Mutating a minibinder against a phage major capsid protein

The target was a phage major capsid protein, or possibly one domain of it: MAVIKEKDFENNQKLAELKLEADDLGIDYAKNIGLQNLQKKIDGAKGEKAKAKEMKPKKLTDAQVSKLKATSLSKVRIVNMNKENASATTVFSGVHNMKIDLARVIPLNMDIALEEALIQDVEKRMMLIPEAIIGKNGSPTGNFKFVEVPEYAVVRL

The starting design was a 64-residue minibinder: SPVYPPIEEFADPAVEAAAYEAMYRMSESDREAFYERAQELSDEYDDPDEFDRAMRELIREAQQ

Folding the sequences together gives this model.
Amino acid sequence: MAVIKEKDFENNQKLAELKLEADDLGIDYAKNIGLQNLQKKIDGAKGEKAKAKEMKPKKLTDAQVSKLKATSLSKVRIVNMNKENASATTVFSGVHNMKIDLARVIPLNMDIALEEALIQDVEKRMMLIPEAIIGKNGSPTGNFKFVEVPEYAVVRL
Amino acid sequence: SPVYPPIEEFADPAVEAAAYEAMYRMSESDREAFYERAQELSDEYDDPDEFDRAMRELIREAQQ
Repeated sequence: MAVIKEKDFENNQKLAELKLEADDLGIDYAKNIGLQNLQKKIDGAKGEKAKAKEMKPKKLTDAQVSKLKATSLSKVRIVNMNKENASATTVFSGVHNMKIDLARVIPLNMDIALEEALIQDVEKRMMLIPEAIIGKNGSPTGNFKFVEVPEYAVVRL
Repeated sequence: SPVYPPIEEFADPAVEAAAYEAMYRMSESDREAFYERAQELSDEYDDPDEFDRAMRELIREAQQ
């Protein structure tokens, strides 16, 4: 059972693409604008500039392609592996560079759509955990070594 | 199982966190209804501060 959620996922992908188109057209819009309102603004601007457009195919720059990939949505579930923070229901992620400026509170243990840049930011996080050193008789020595493991498991759906 | 796209940008991350905390405690059908209502509010309010205010009310209602 995922048909209705697949449609919602596709609509949010379209929203990201429309925001790129609106930016290219110089249209101002609120960050929380909905799909319908954004499409309406784009359609209005195109109507006034239809003659100037001439129906040319759009060629994206390398920067625009990189931004589109970084802002594209993927279906994921993020599982907290950090036992010291086991009660956490969210994680905060932000990516701020020359091309993109994204920051979100991300729910854990929930099937979500999330921007690739934020997924990668969470996926790369590591933590150190203690691992008991076992002596030759199979008993713990009382000493520990630290190993590096992922703090979050990202399950791609 | 439903897949939830991002709710559009909140003005206050604390409201965003509270929304997801509330959703975490809901049944799947209640989450779907809550999410749809949140999307309606996102379409209705262009001002992030007004959106956050409406979302705080939605969250409060969901916790009753």

All structures and binding changes here were computed, and none was measured in the lab.

The first mutant, D47Y, was predicted to bind more tightly than the starting design. Neither aspartate nor tyrosine at this loop position kept in touch with the target, and binder Pro6 and Glu8 even lost contacts, so the interface did not explain the gain. This mutant became the parent, the best design so far and the basis for further mutations.

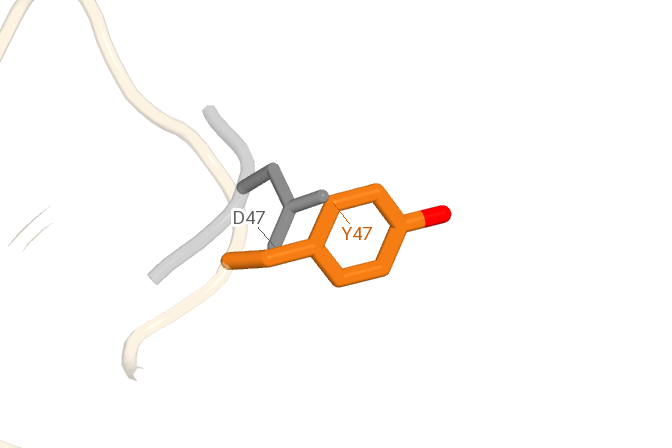
D47Y, with the old side chain in gray and the new one in orange; target residues, blue in the close-ups, are too distant to be drawn here. In every panel, a dashed line is a polar contact in that particular model; the text counts only contacts that most of the models share.

With Y4H, predicted binding was far weaker. Tyr4, in the binder's N-terminal loop, had rested against target Val3 and made backbone hydrogen bonds with target Asp111 and Ala113. The mutant could not be placed reliably on the target. Histidine has the same backbone, so the larger tyrosine ring may have helped hold the loop in position.

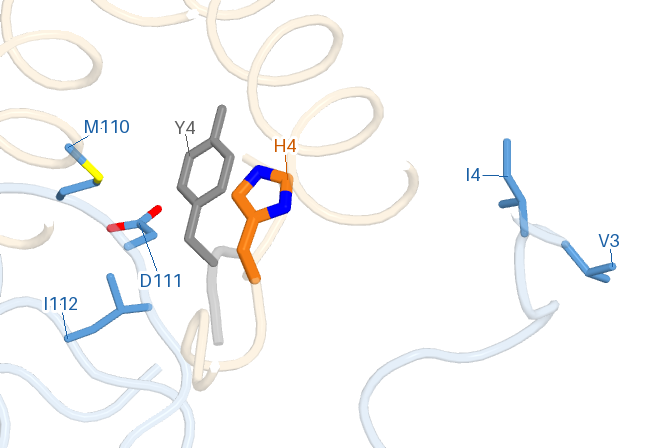
Y4H beside target Val3, Ile4, Met110, Asp111 and Ile112.

Y20Q was also predicted to bind much more weakly. In the binder's first helix, Tyr20 had lain against target Val105 and Pro107, while the glutamine mutant had no dependable docked structure. A flexible, polar amide was probably a poor substitute for a broad ring on these nonpolar side chains.

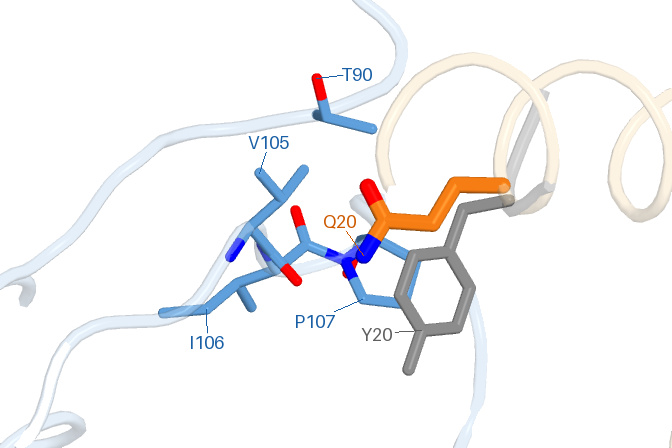
Y20Q laid onto the parent's pose, with target Thr90, Val105, Ile106 and Pro107.

One turn back along the helix, E16Y brought a large drop in predicted binding. Binder Glu16 had sat against target Val105, and with tyrosine the whole binding arrangement became uncertain. The ring may have been too bulky for the space along this target strand.

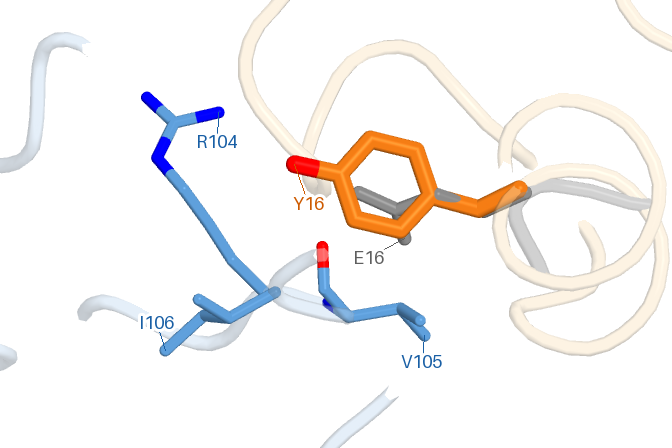
E16Y laid onto the parent's pose, near target Arg104, Val105 and Ile106.

E32V, in the second helix, was predicted to bind more tightly. Both the old and new side chains touched target Val3, and binder Pro6 regained its contact with target Ala113. A small hydrophobic residue plausibly suited the neighboring valine better than a carboxylate, which prefers to stay in water. The mutation was carried forward.

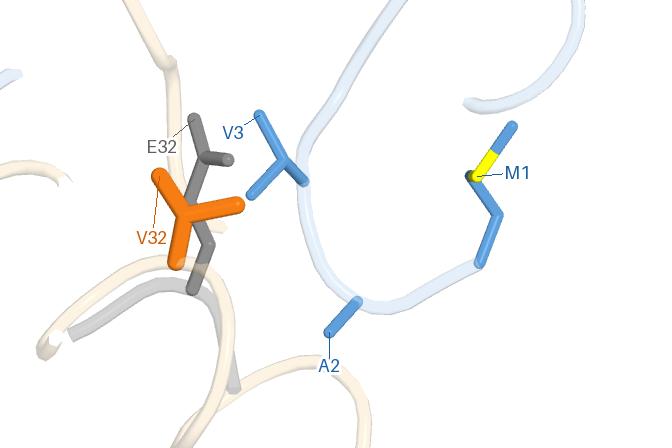
E32V next to target Met1, Ala2 and Val3.

The mutant combining P5N, E8F and Y45H, all in loops, was predicted to bind more weakly. Binder Asn5 kept the proline's contact with target Ile4 but lost that with Asn12. Phe8 gave up a salt bridge to target Arg104 for a backbone hydrogen bond, and His45 only grazed target Asn32, as the tyrosine had. Binder Pro6 gained a backbone hydrogen bond to Arg104 but stopped nestling against it and target Leu73, while binder Glu9 reached target Lys31 and Asn32. The lost salt bridge and packing may have mattered, but no single mutation could be blamed.

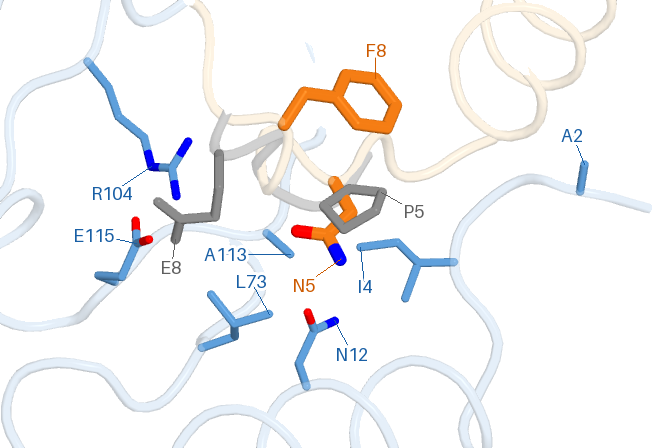
P5N and E8F among target Ala2, Ile4, Asn12, Leu73, Arg104, Ala113 and Glu115.

For I7Q, the prediction was much weaker binding. Binder Ile7 had only brushed target Arg104, yet the mutant had no trustworthy placement. So light a contact did not account for the loss; perhaps isoleucine helped shape the binder's own loop.

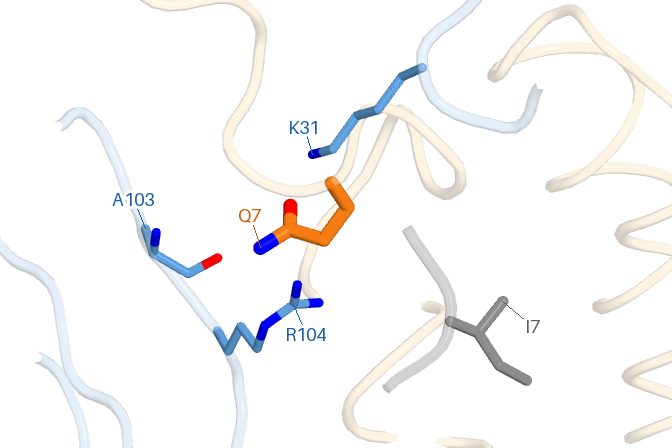
I7Q laid onto the parent's pose, with target Lys31, Ala103 and Arg104.

Y45T was likewise predicted to bind far more weakly. Binder Tyr45 had been at the fringe of the interface, by target Asn32, and threonine left the complex poorly defined. Again the contacts offered little explanation, though the ring may have supported the binder's fold.

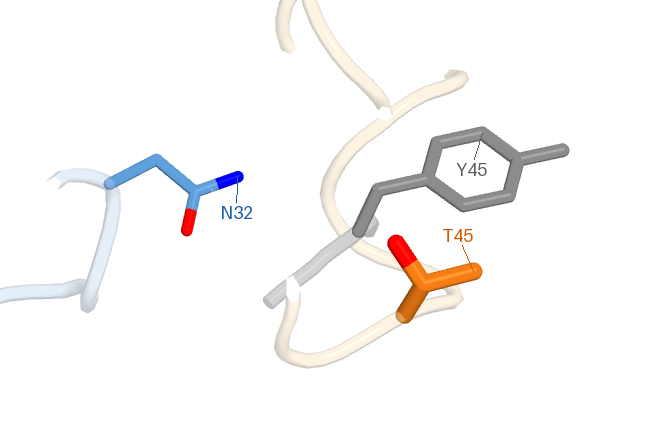
Y45T laid onto the parent's pose, near target Asn32.

E8D was predicted to bind much more tightly and became the new parent. Like the glutamate, binder Asp8 formed a salt bridge with target Arg104 while lying close to the like charge of target Glu115. Elsewhere, binder Tyr20 gained a contact with target Thr90. The shorter side chain may have held the charge pair in a better geometry, although the nearly unchanged contacts did not explain the size of the gain.

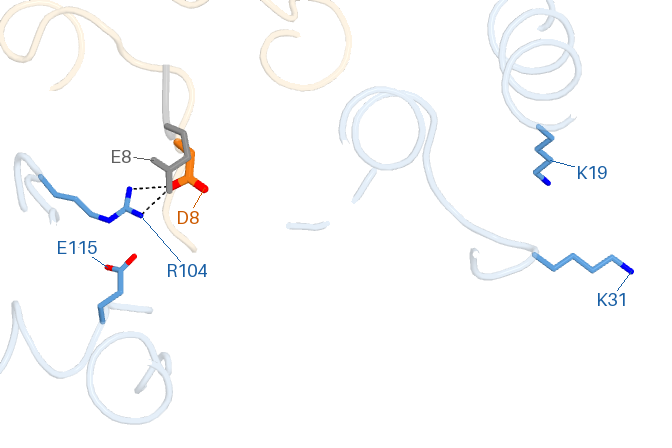
E8D with target Lys19, Lys31, Arg104 and Glu115.

Together, E9G, A19M and Y24S gave tighter predicted binding, and all three were kept. Binder positions 9, in the loop, and 19, in the first helix, had no lasting contact with the target before or after. Binder Tyr24 had hydrogen-bonded to the backbone of target Thr89 and Leu108 and leaned on both and on Met110, whereas serine merely skimmed Thr89. Met110 lost its contact with binder Met23 but now met binder Tyr4 and Tyr20. Those rings may have made up for the losses, but the credit could not be assigned to any one mutation.

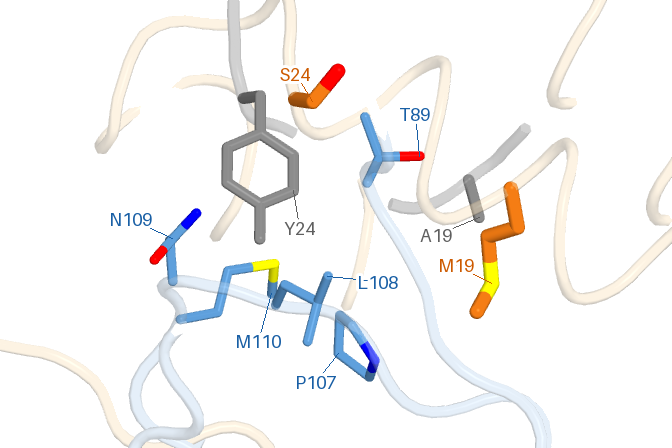
Y24S and A19M, with target Thr89, Pro107, Leu108, Asn109 and Met110.

D43E left predicted binding about the same. In the second helix, the longer side chain kept the aspartate's charge and just reached target Asn32, apparently too faint a contact to matter. The parent was unchanged.

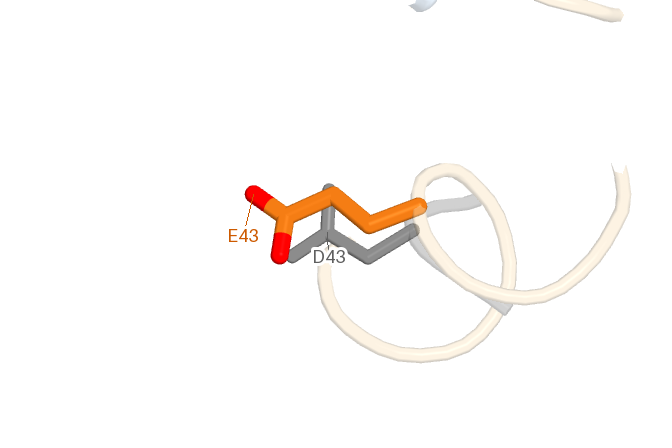
D43E, with no target residue close enough to be drawn.

Y20M was predicted to bind more weakly. Binder Tyr20 now spanned target Thr90, Val105, Pro107 and Met110, and methionine reached only Thr90 and Pro107. New contacts from binder Glu16, Ala17 and Arg31, to target Arg104, Val105 and Met110 respectively, did not compensate. Taken with the larger loss from glutamine in an earlier parent, this suggested that the patch favored both a hydrophobic side chain and the breadth of a ring.

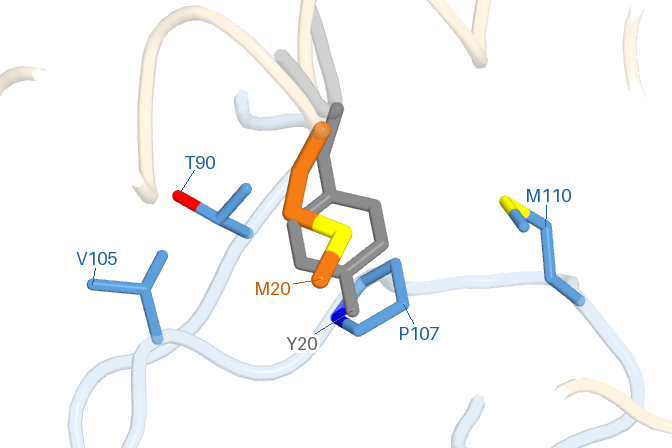
Y20M against target Thr90, Val105, Pro107 and Met110.

E44Q made no real difference to predicted binding and was not kept. This second-helix position stayed clear of the target with or without its charge, although binder Tyr4 picked up a contact with target Val3.

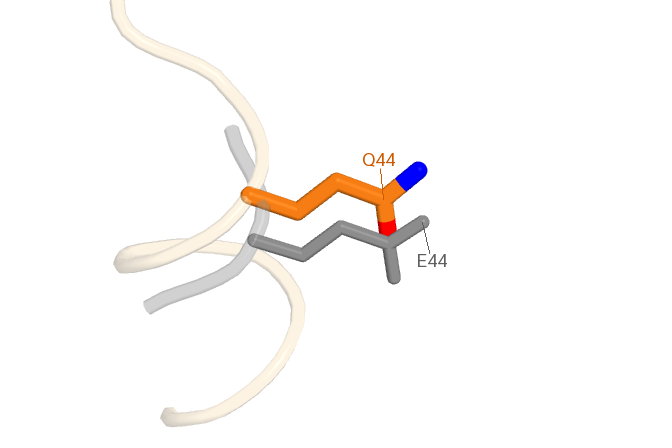
E44Q, with no target residue near enough to appear.

The E21D mutant was predicted to bind about as tightly as the parent. From the first helix, aspartate preserved the glutamate's hydrogen bond to target Thr89, while binder Tyr20 slipped off target Thr90.

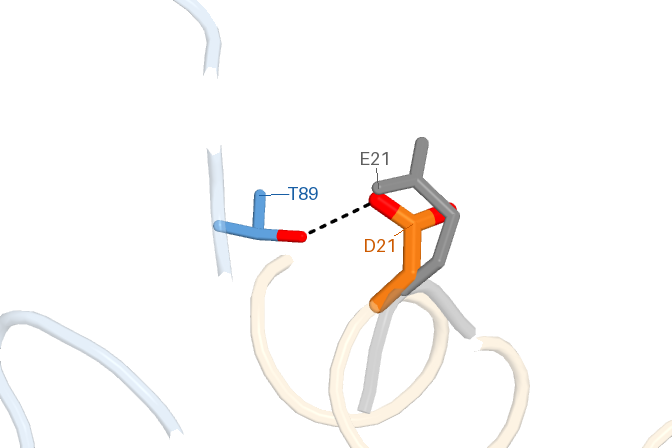
E21D beside target Thr89.

Reversing that charge with E21K also left predicted binding essentially unchanged. Lysine lost the hydrogen bond and made only glancing contact with target Thr89, which suggested that the bond contributed little. Glu21 stayed in the parent.

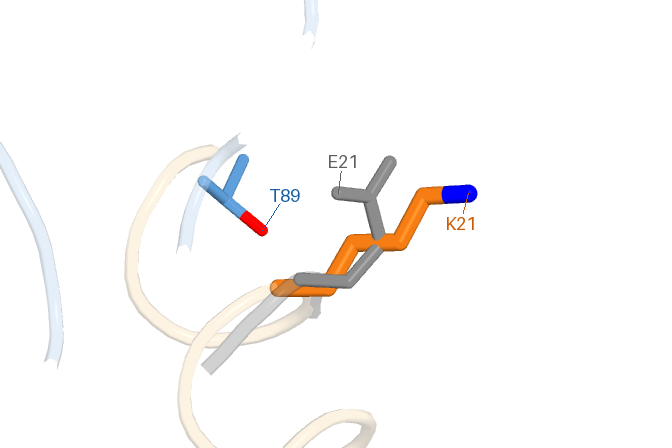
E21K beside target Thr89.

V3E was predicted to bind far more weakly. In the N-terminal loop, binder Val3 had been tucked against target Ile4, Lys75, Asp111 and Ile112, and its backbone had hydrogen-bonded to that of Ile4. Glutamate stayed against Lys75 and Asp111, forming a salt bridge with the lysine, but lost both isoleucines and the backbone bond. Binder Tyr4 now touched Ile112. The new charge pair apparently could not replace a snug hydrophobic fit, and the acidic Asp111 may have added repulsion.

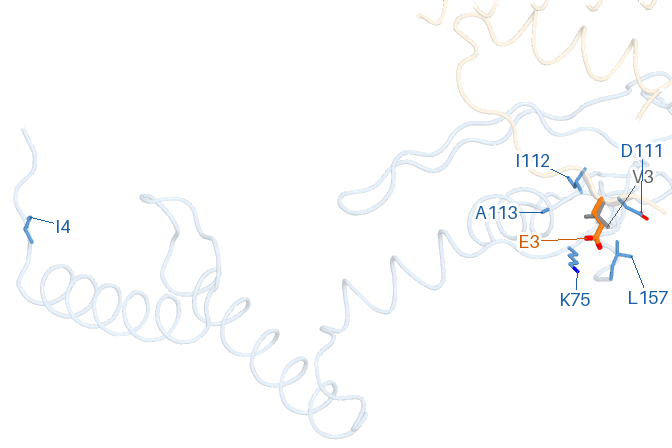
V3E among target Ile4, Lys75, Asp111, Ile112, Ala113 and Leu157.

With E36L, predicted binding held roughly level. This second-helix residue traded a contact with target Ala2 for contacts with target Ile4 and Lys5, and binder Val3 reached target Met1. The exchange seemed to be an even one, and it was not adopted.

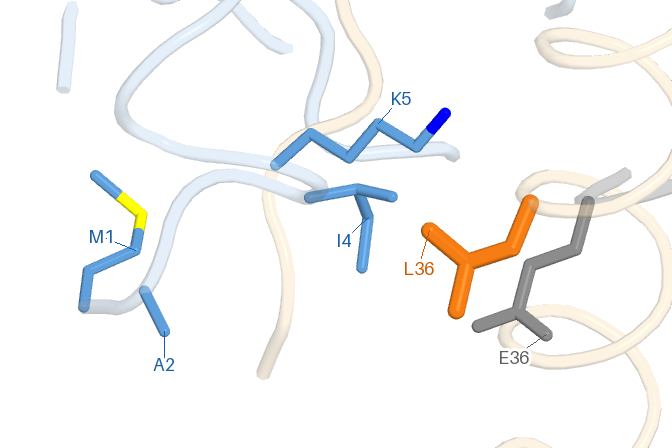
E36L near target Met1, Ala2, Ile4 and Lys5.

P13I was predicted to bind much as the parent did and was also set aside. In the first helix, binder Pro13 had hardly reached target Val105, whereas isoleucine settled against both Val105 and Phe92. Why the added hydrophobic contact brought no benefit was unclear.

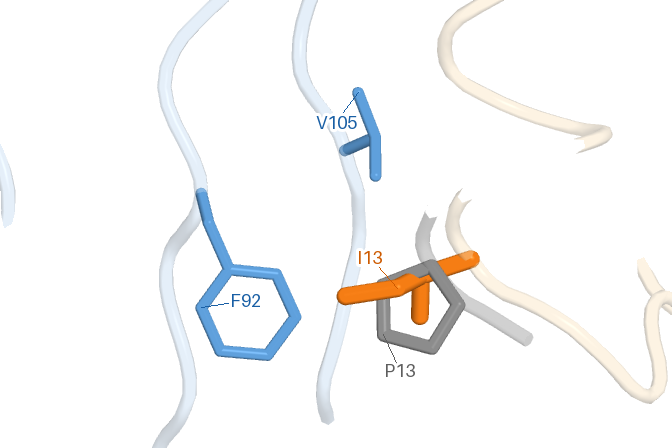
P13I with target Phe92 and Val105.

The best design carried E8D, E9G, A19M, Y24S, E32V and D47Y. It had a confidently modelled interface and was predicted to bind far more tightly than the starting design.

Its sequence was: SPVYPPIDGFADPAVEAAMYEAMSRMSESDRVAFYERAQELSDEYDYPDEFDRAMRELIREAQQ

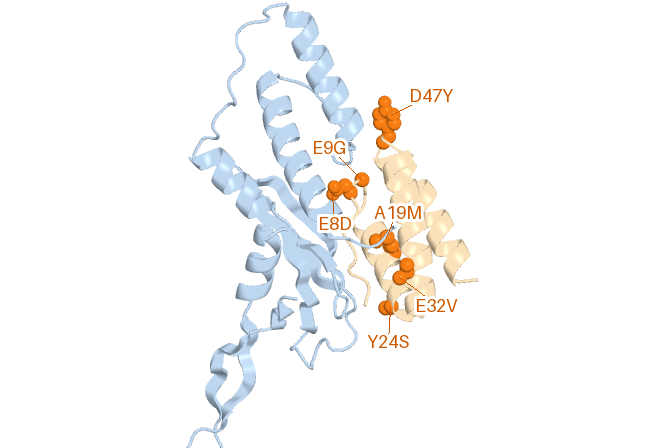
The final complex, with the target in pale blue, the binder in pale orange and the side chains that differ from the start as orange spheres.

For this target, the predictions favored an interface carried by the binder's N-terminal loop and first helix. In the loop, that meant a compact hydrophobic residue at position 3 against target Ile4 and Ile112, tyrosine at 4 with its backbone paired to target Asp111 and Ala113, and a short acidic side chain at 8 for target Arg104. Binder Pro6, never mutated, sat against target Leu73, Arg104 and Ala113. In the first helix, they favored glutamate at 16 beside target Val105 and tyrosine at 20 across target Thr90, Val105, Pro107 and Met110. In the second, valine at 32 suited target Val3.

The changes to avoid, by the same predictions, were an acidic residue at binder position 3, histidine at 4, a bulky ring at 16 and loss of the ring at 20. Binder Ile7 and Tyr45 were worth keeping despite their light contacts, and Tyr47 was favored without touching the target. Positions 13, 21, 36, 43 and 44 tolerated the substitutions tried but gained nothing from them.